# Fitting a nanobody to a DUF2750 protein

A phenylalanine, flanked on its strand by two isoleucines and a valine, marks this site on a DUF2750 domain-containing protein from Pseudomonadota. The binder is a nanobody. All structures and effects described here are a model's predictions, unverified by experiment.

Target sequence: MSNSGKQAHDFYADVISHNKVWTIKGKNGDIIFVSSIGTKIQPFWSKLTRVQKIIKSTPEYSNFEPVEVPWNEFEYELAPKLKEKNIYVGVNWSGKNLTGFDMPAFQLIEIVKSNKEAALTHHSSGTPNGAP

Starting nanobody: QVQLVESGGGLVRPGGSLRLSCAASGSIFRIYEMGWYRQAPGKQRELVARIEDDGSTDYADSVKGRFTISRDNAKNAVYLQMNSLKPEDTAVYYCNALIGEGYYEDYWGQGTQVTVSS

Predicted starting complex, target first:
């Protein structure tokens, strides 16, 4: 599994456990990145400590503030707005190059939902499963 | 400090026209995108039109053919020409811009009321 794949898997598990995510805010609003091909991306993390590590280790981002977002607010309020603006979600970006998966917000929601359903049915069988 | 200043809202009869203007002021490196959103009472804010710095546009289906967005990069301004106005166009209209370099911040104006009523 790639590092980005591991960080995405950890994201899904954390959201299921704690029902919240974090993003970053600048002085004036939400922080949006644009890729070399024009993709707009708002990054999200599954733990506050991940955001704090990025802010601490990246001088350009030292003035950003972590913002907690309850998962139900992400699902029902934020995701529709992100889709309307054609903004993708960055998932647990990490390292000095801030690498990670980017995907549509509703795709992330569907992945988390699917993983939550699998975890509920899995507990009764005890069968290990390494596939999504 | 960057500010978005909207103007041009008001009361108009069905079939009428209005032109909204929005200018960004302050220390501005680059405006990647500007646009107009609207919110009617009890509804979520929705896209009306947006325009990128290269001139590419996107419109809500409900306004295509009636509204035209345009942009003046020298003035850091965006305009919305609204023709053939209908009562369902009644809303607060908000200017939005992505401003920065390397990364962008999402700025919003305070809104301007457009009311289409007989």
């Amino acid at each position: 599994m790639s590092n980005s794949g591991k960080q995405a898997h950890d994201f899904y598990a954390d959201v299921i456990s704690h029902n919240k995510v974090w993003t970053i805010k600048g002085k004036n609003g939400d922080i949006i990145f644009v890729s070399s091909i024009g993709t707009k991306i708002q990054p999200f993390w599954s733990k506050l400590t991940r955001v704090q590590k990025i802010i601490k280790s990246t001088p350009e981002y030292s003035n950003f503030e972590p913002v907690e977002v309850p998962w139900n607010e992400f699902e029902y309020e934020l995701a529709p707005k992100l889709k309307e603006k054609n903004i993708y979600v960055g998932v647990n970006w990490s390292g000095k190059n801030l690498t990670g998966f980017d995907m549509p917000a509703f795709q992330l929601i569907e992945i988390v939902k699917s993983n939550k359903e699998a975890a509920l049915t899995h507990h009764s069988s005890g069968t290990p499963n390494g596939a999504p | 400090q960057v500010q978005l200043v909207e103007s041009g809202g008001g009361l108009v009869r069905p079939g009428g026209s209005l032109r909204l203007s929005c200018a960004a002021s302050g220390s501005i490196f680059r405006i990647y995108e500007m646009g107009w959103y609207r919110q009617a009472p009890g509804k979520q804010r929705e896209l009306v039109a947006r325009i990128e710095d290269d001139g590419s546009t996107d419109y809500a289906d409900s306004v295509k053919g009636r509204f035209t967005i345009s942009r003046d990069n020298a003035k850091n301004a965006v305009y919305l020409q609204m023709n053939s106005l209908k009562p369902e166009d009644t809303a607060v209209y908000y200017c939005n811009a992505l401003i920065g370099e390397g990364y962008y911040e999402d700025y919003w104006g305070q809104g301007t009321q457009v009311t289409v009523s007989s």

Numbering runs sequentially along each chain, without an antibody scheme. Each mutant changes the binder and is compared with the parent sequence, the best design so far. Only improvements are carried forward.

## 1. Y32K+Y103D

Problem: Would this mutant bind less well than the parent sequence?

Solution: Yes, far less well, the model predicts. In the parent, CDR1's Y32 rests against target V34 and K40, while CDR3's Y103 nestles among target I31, F33, Y61 and F64. The mutant has no reliable pose, but charges plausibly suit neither spot: one faces a lysine, the other a hydrophobic patch.

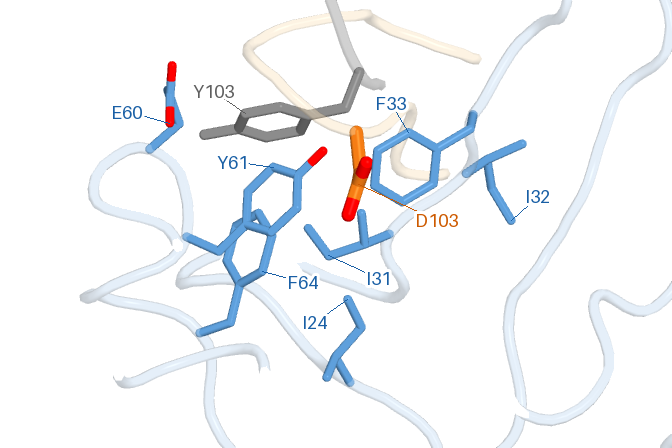
Y103D overlaid on the parent's pose near target I31, F33, Y61 and F64, with the old side chain gray, the new one orange and target residues blue. Throughout, dashed lines are the polar contacts of just the one model drawn; some don't hold up in repeat predictions, and the text doesn't count them.

## 2. Y103K+Y104D

Problem: Does this pair damage the interface?

Solution: Yes, predicted binding suffers badly, and the model cannot place the binder confidently. The parent's Y104 covers target V34 and makes a backbone-to-backbone hydrogen bond with target I32. Replacing both tyrosines with charges probably strips away much of the loop's hydrophobic grip.

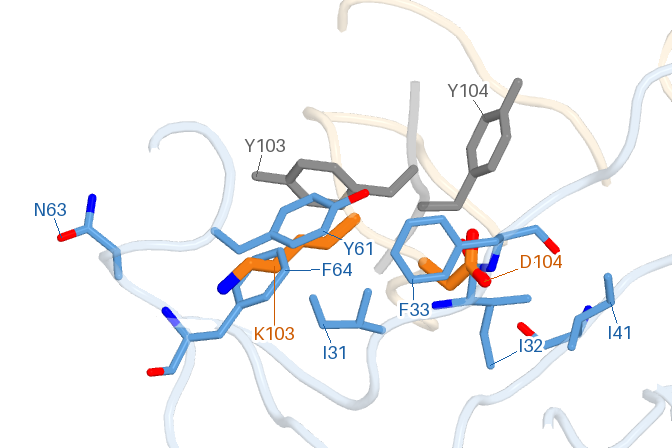
Y103K+Y104D overlaid on the parent's pose beside target I31, I32, F33, Y61 and F64.

## 3. R50S+Y103G

Problem: Would these changes make the complex more or less stable?

Solution: Less stable, as modelled. CDR2's R50 lies against target K85 and hydrogen-bonds to the target's E84 backbone; serine keeps no lasting contact. Binder G103, lacking a side chain, only grazes target I31, I32 and F33. Either loss could be responsible.

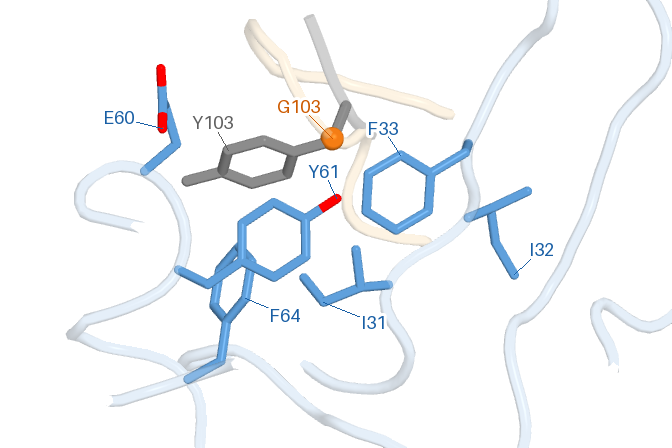
Y103G near target I31, I32, F33, Y61 and F64.

## 4. Y32T+R50L

Problem: Is binding gained or reduced?

Solution: Sharply reduced in the prediction, with no dependable pose. Leucine removes the binder's positive charge near target K40, but cannot supply R50's hydrogen bond. Threonine at binder position 32 probably covers less of target V34 than a ring does.

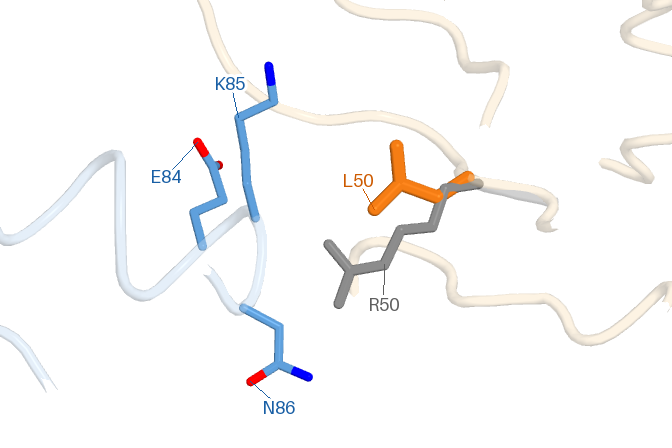
R50L near target E84, K85 and N86.

## 5. Y104N+Y107F

Problem: Should I worry that this pair might wreck binding?

Solution: Yes, binding is predicted to worsen greatly. Binder N104 offers target V34 a small polar group in place of a ring, and F107 lacks the hydroxyl that lets the parent's Y107 hydrogen-bond to target N28. With the pose uncertain, these remain possible explanations.

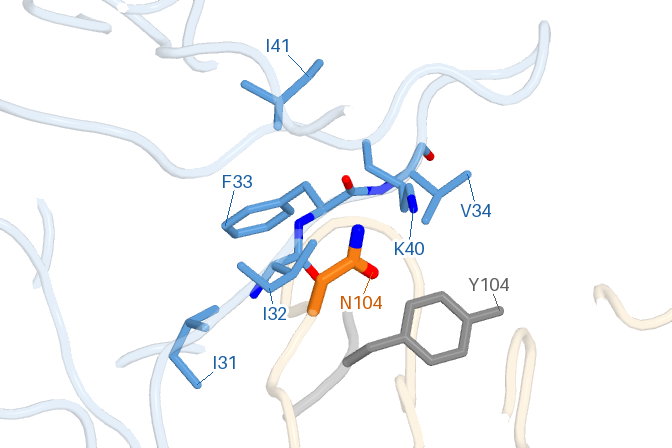
Y104N overlaid on the parent's pose beside target I32, F33 and V34.

## 6. L98Y+E105D+D106N

Problem: Would this mutant bind less well than the parent sequence?

Solution: Yes, computed binding is far weaker, and no clear pose emerges. In the parent's CDR3, L98 touches target I32, E105 hydrogen-bonds to the target loop at N28 and G29, and D106 forms a salt bridge with target K85. Tyrosine may crowd the first contact, aspartate may fall short of the second, and neutral asparagine cannot form the third.

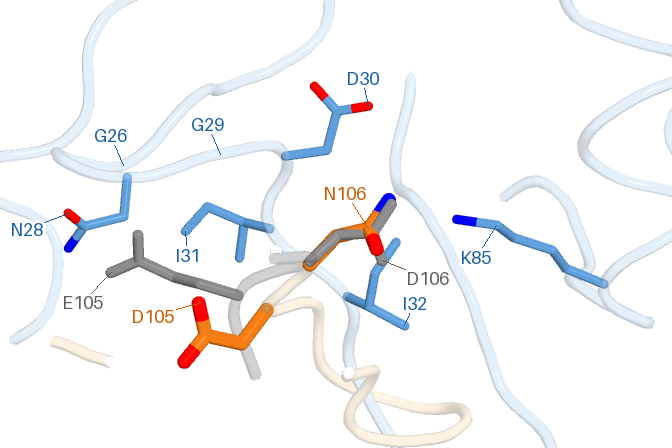
E105D+D106N overlaid on the parent's pose near target N28, G29, D30 and K85.

## 7. F29S+Y103R+E105Y

Problem: Do these changes harm the interface?

Solution: Yes, severely, according to the model, which finds no trustworthy pose. Binder F29, in CDR1, has no regular target contact to lose. Binder R103 brings another charge to the hydrophobic patch, while Y105 replaces an acid facing the target loop with a ring. Their effects cannot be separated.

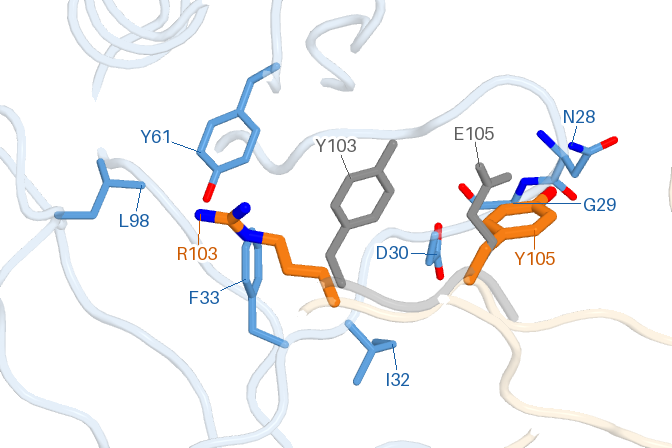
Y103R+E105Y overlaid on the parent's pose near target N28, G29, D30, F33 and Y61.

## 8. E33Y+Y104W

Problem: With this pair, is the complex more or less stable?

Solution: Much less stable, we expect. Tyrosine cannot keep the salt bridge from CDR1's E33 to target K40, and binder W104 may be too bulky beside target V34. The pose is too uncertain to confirm either idea.

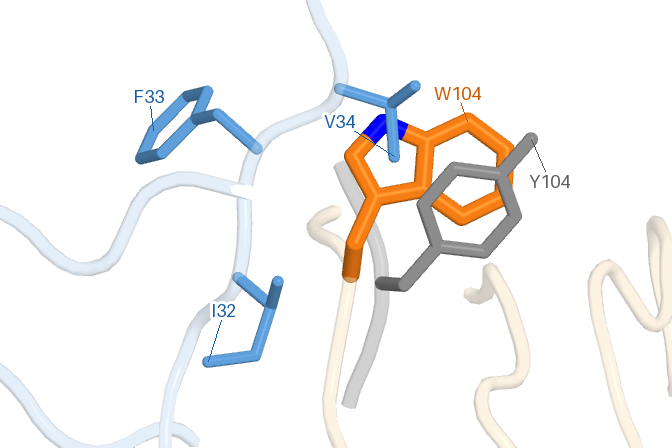
Y104W overlaid on the parent's pose beside target I32, F33 and V34.

## 9. E33T+N96R

Problem: Does binding rise or fall?

Solution: Predicted binding falls steeply, leaving no convincing pose. Binder T33 gives up the charge that pairs with target K40. Meanwhile CDR3's N96, which just brushes target K85, becomes positive. Both changes probably make the binder less welcoming to these lysines.

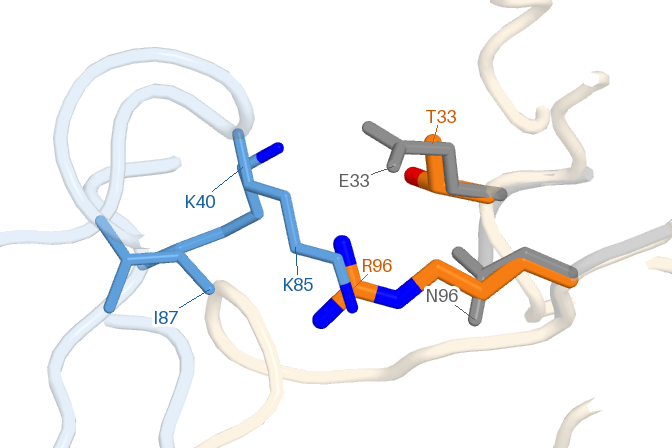
E33T+N96R overlaid on the parent's pose near target K40, K85 and I87.

## 10. Y32M+Y103I

Problem: Is there reason to fear for binding here?

Solution: Yes, it is predicted to be far worse. Binder M32 keeps target V34 but loses K40; binder I103 keeps target F33, Y61 and F64 but loses I31. Although binder E105 now touches target G29, Y107 loses its hydrogen bond to target N28 and framework W108 leaves target K85. Hydrophobicity alone seems an inadequate substitute for the two rings.

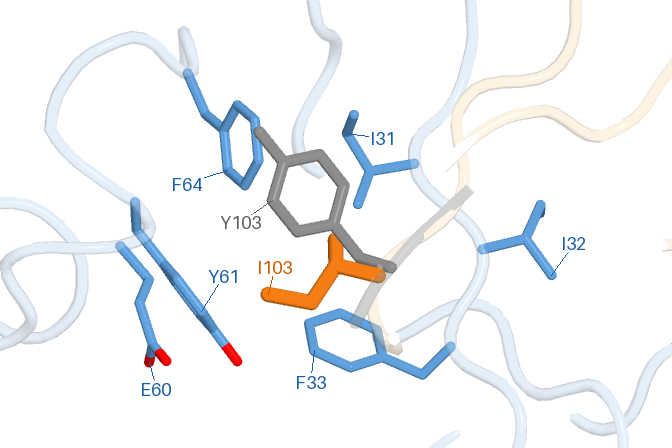
Y103I among target I31, F33, Y61 and F64.

## 11. L98F+E105W

Problem: Would this mutant bind less well than the parent sequence?

Solution: Yes, by a wide predicted margin. Binder F98 adds bulk by target I32, and W105 replaces a hydrogen-bonding acid with a double ring by target G26 and I31. Crowding is conceivable, but there is no credible pose to show it.

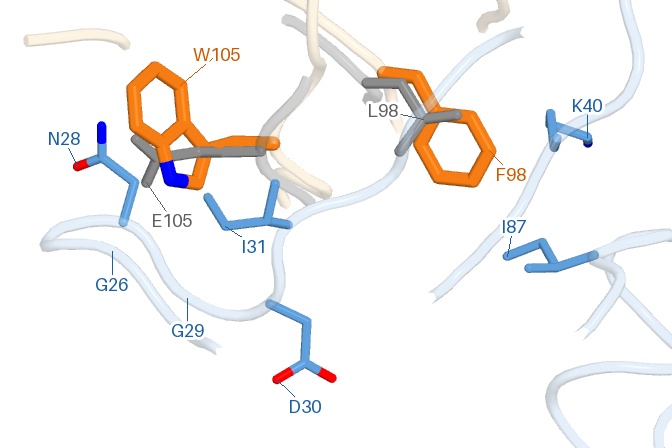
L98F+E105W near target G26, N28, G29, I31 and K40.

## 12. Y32F+N96D

Problem: Does this pair damage the interface?

Solution: No, it likely benefits binding. Binder F32 still lies against target V34 and K40, so that packing needs no hydroxyl. Binder D96 turns a glancing contact into a salt bridge with target K85, and binder E33 now also rests against target K40. The added charge pair is an attractive explanation, though neither change is tested alone. This mutant becomes the parent sequence.

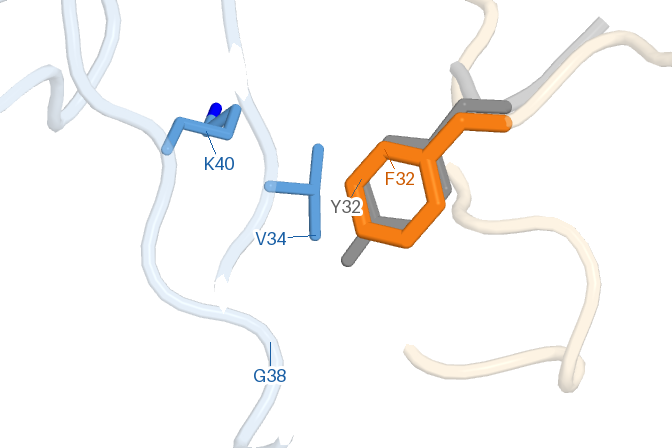
Y32F beside target V34, G38 and K40.

## 13. G102N+Y107W

Problem: Would these changes leave the complex more or less stable?

Solution: More stable, the model suggests. CDR3's N102 skims target F33, as the glycine does. Binder W107 stays against target N28 without the tyrosine's hydrogen bond, and binder F32 reaches target G38. Binder E105 and D106 also lose hydrogen bonds to that stretch of target loop. A broader ring may compensate, but the contacts do not clearly explain the gain. Both changes join the parent sequence.

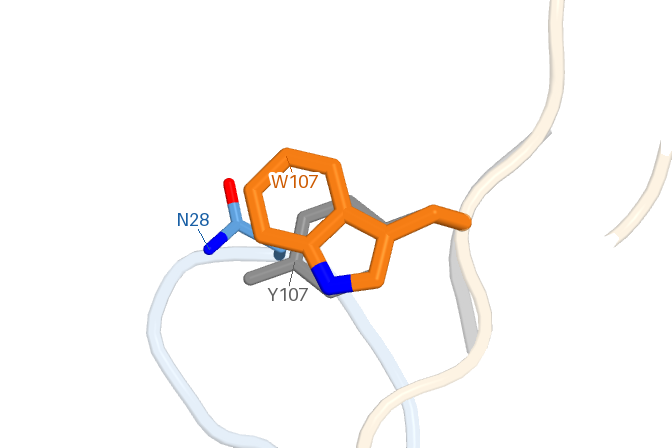
Y107W beside target N28.

## 14. Y104F+E105Y+D106E

Problem: Is binding gained or reduced?

Solution: Gained, in the prediction. Binder F104 keeps the backbone bond to target I32 and now leans on that residue as well as V34. Binder Y105 spreads beyond target N28 and I31 to G26 and G29, hydrogen-bonding to the backbone of K27 instead of N28. The longer E106 keeps the salt bridge and also lies along target K85, which framework Y37 no longer touches.

Fuller packing plausibly helps. E105Y also appears in mutant 7, whose poor result may therefore reflect its companion changes. All three changes enter the parent sequence.

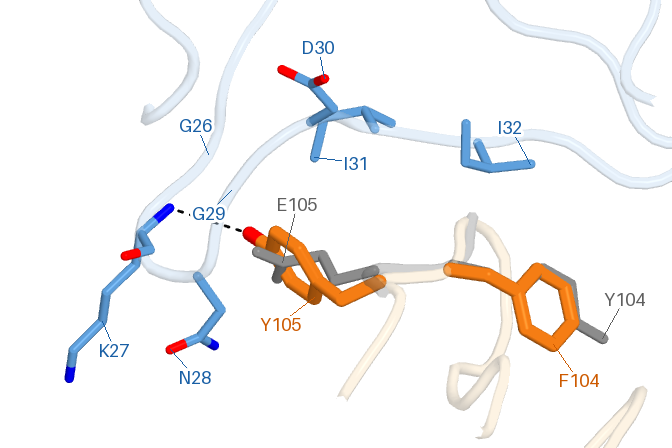
Y104F+E105Y along target G26, K27, N28, G29, I31 and I32.

## 15. R50K+Y105F

Problem: Should I worry about binding with this pair?

Solution: Yes, binding is predicted to worsen. Binder F105 preserves the packing but loses the hydrogen bond to target K27. Binder K50, still near the like charge of target K40, bonds to the target backbone at K85 instead of E84. Binder Y37 regains target K85, but D96 loses its salt bridge and W108 its contact there. Either change could be responsible, and the parent sequence stands.

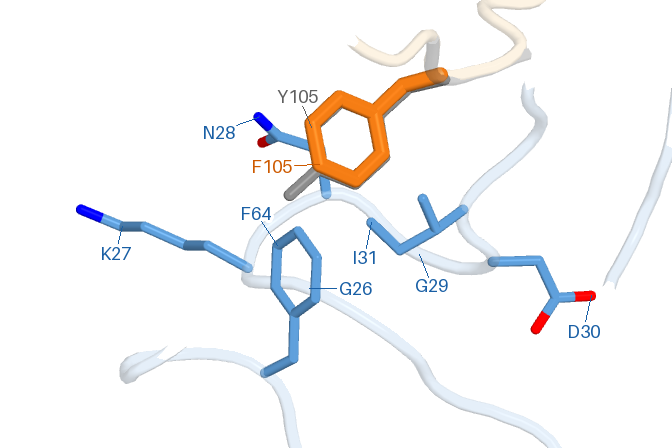
Y105F beside target G26, K27, N28, G29 and I31.

## The resulting design

The best design is mutant 14, carrying Y32F+N96D+G102N+Y104F+E105Y+D106E+Y107W. It is predicted to bind far better than the starting nanobody, with a confidently modelled interface that also shows binder N102 hydrogen-bonding to target E60.

Final nanobody: QVQLVESGGGLVRPGGSLRLSCAASGSIFRIFEMGWYRQAPGKQRELVARIEDDGSTDYADSVKGRFTISRDNAKNAVYLQMNSLKPEDTAVYYCDALIGENYFYEWWGQGTQVTVSS

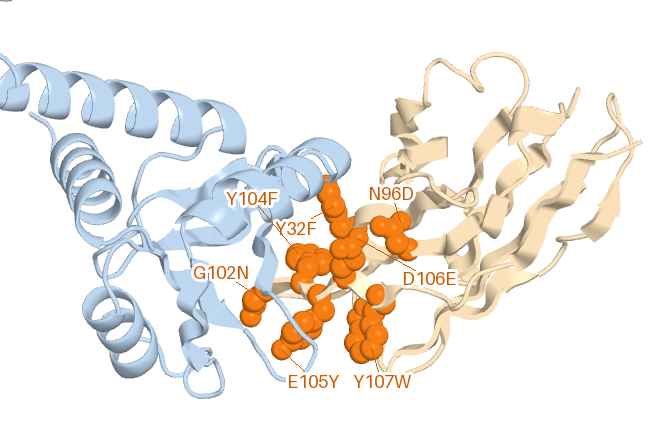
The final complex, with the target pale blue, the binder pale orange and side chains that differ from the start as orange spheres.

## What this target wants

The predictions favor an aromatic stretch of CDR3: Y103 against target I31, F33, Y61 and F64; F104 against target I32 and V34; Y105 across the target loop, its hydroxyl available to the K27 backbone; and W107 on target N28. Binder F32 and L98 add hydrophobic cover near target V34 and I32.

They also favor acids facing the target's lysines, with binder E33 at K40 and binder D96 and E106 at K85. Binder R50 is best kept for its bond to the target's E84 backbone.

Changes to avoid include replacing the rings at binder positions 32, 103 and 104 with non-aromatic residues, removing the acid at 33 or 106, and putting a positive charge at 96. Larger is not always better: rings at 98 and tryptophan at 104 or 105 appear only in poorly scoring mutants. Since every mutant combines changes, these preferences for individual positions remain inferences.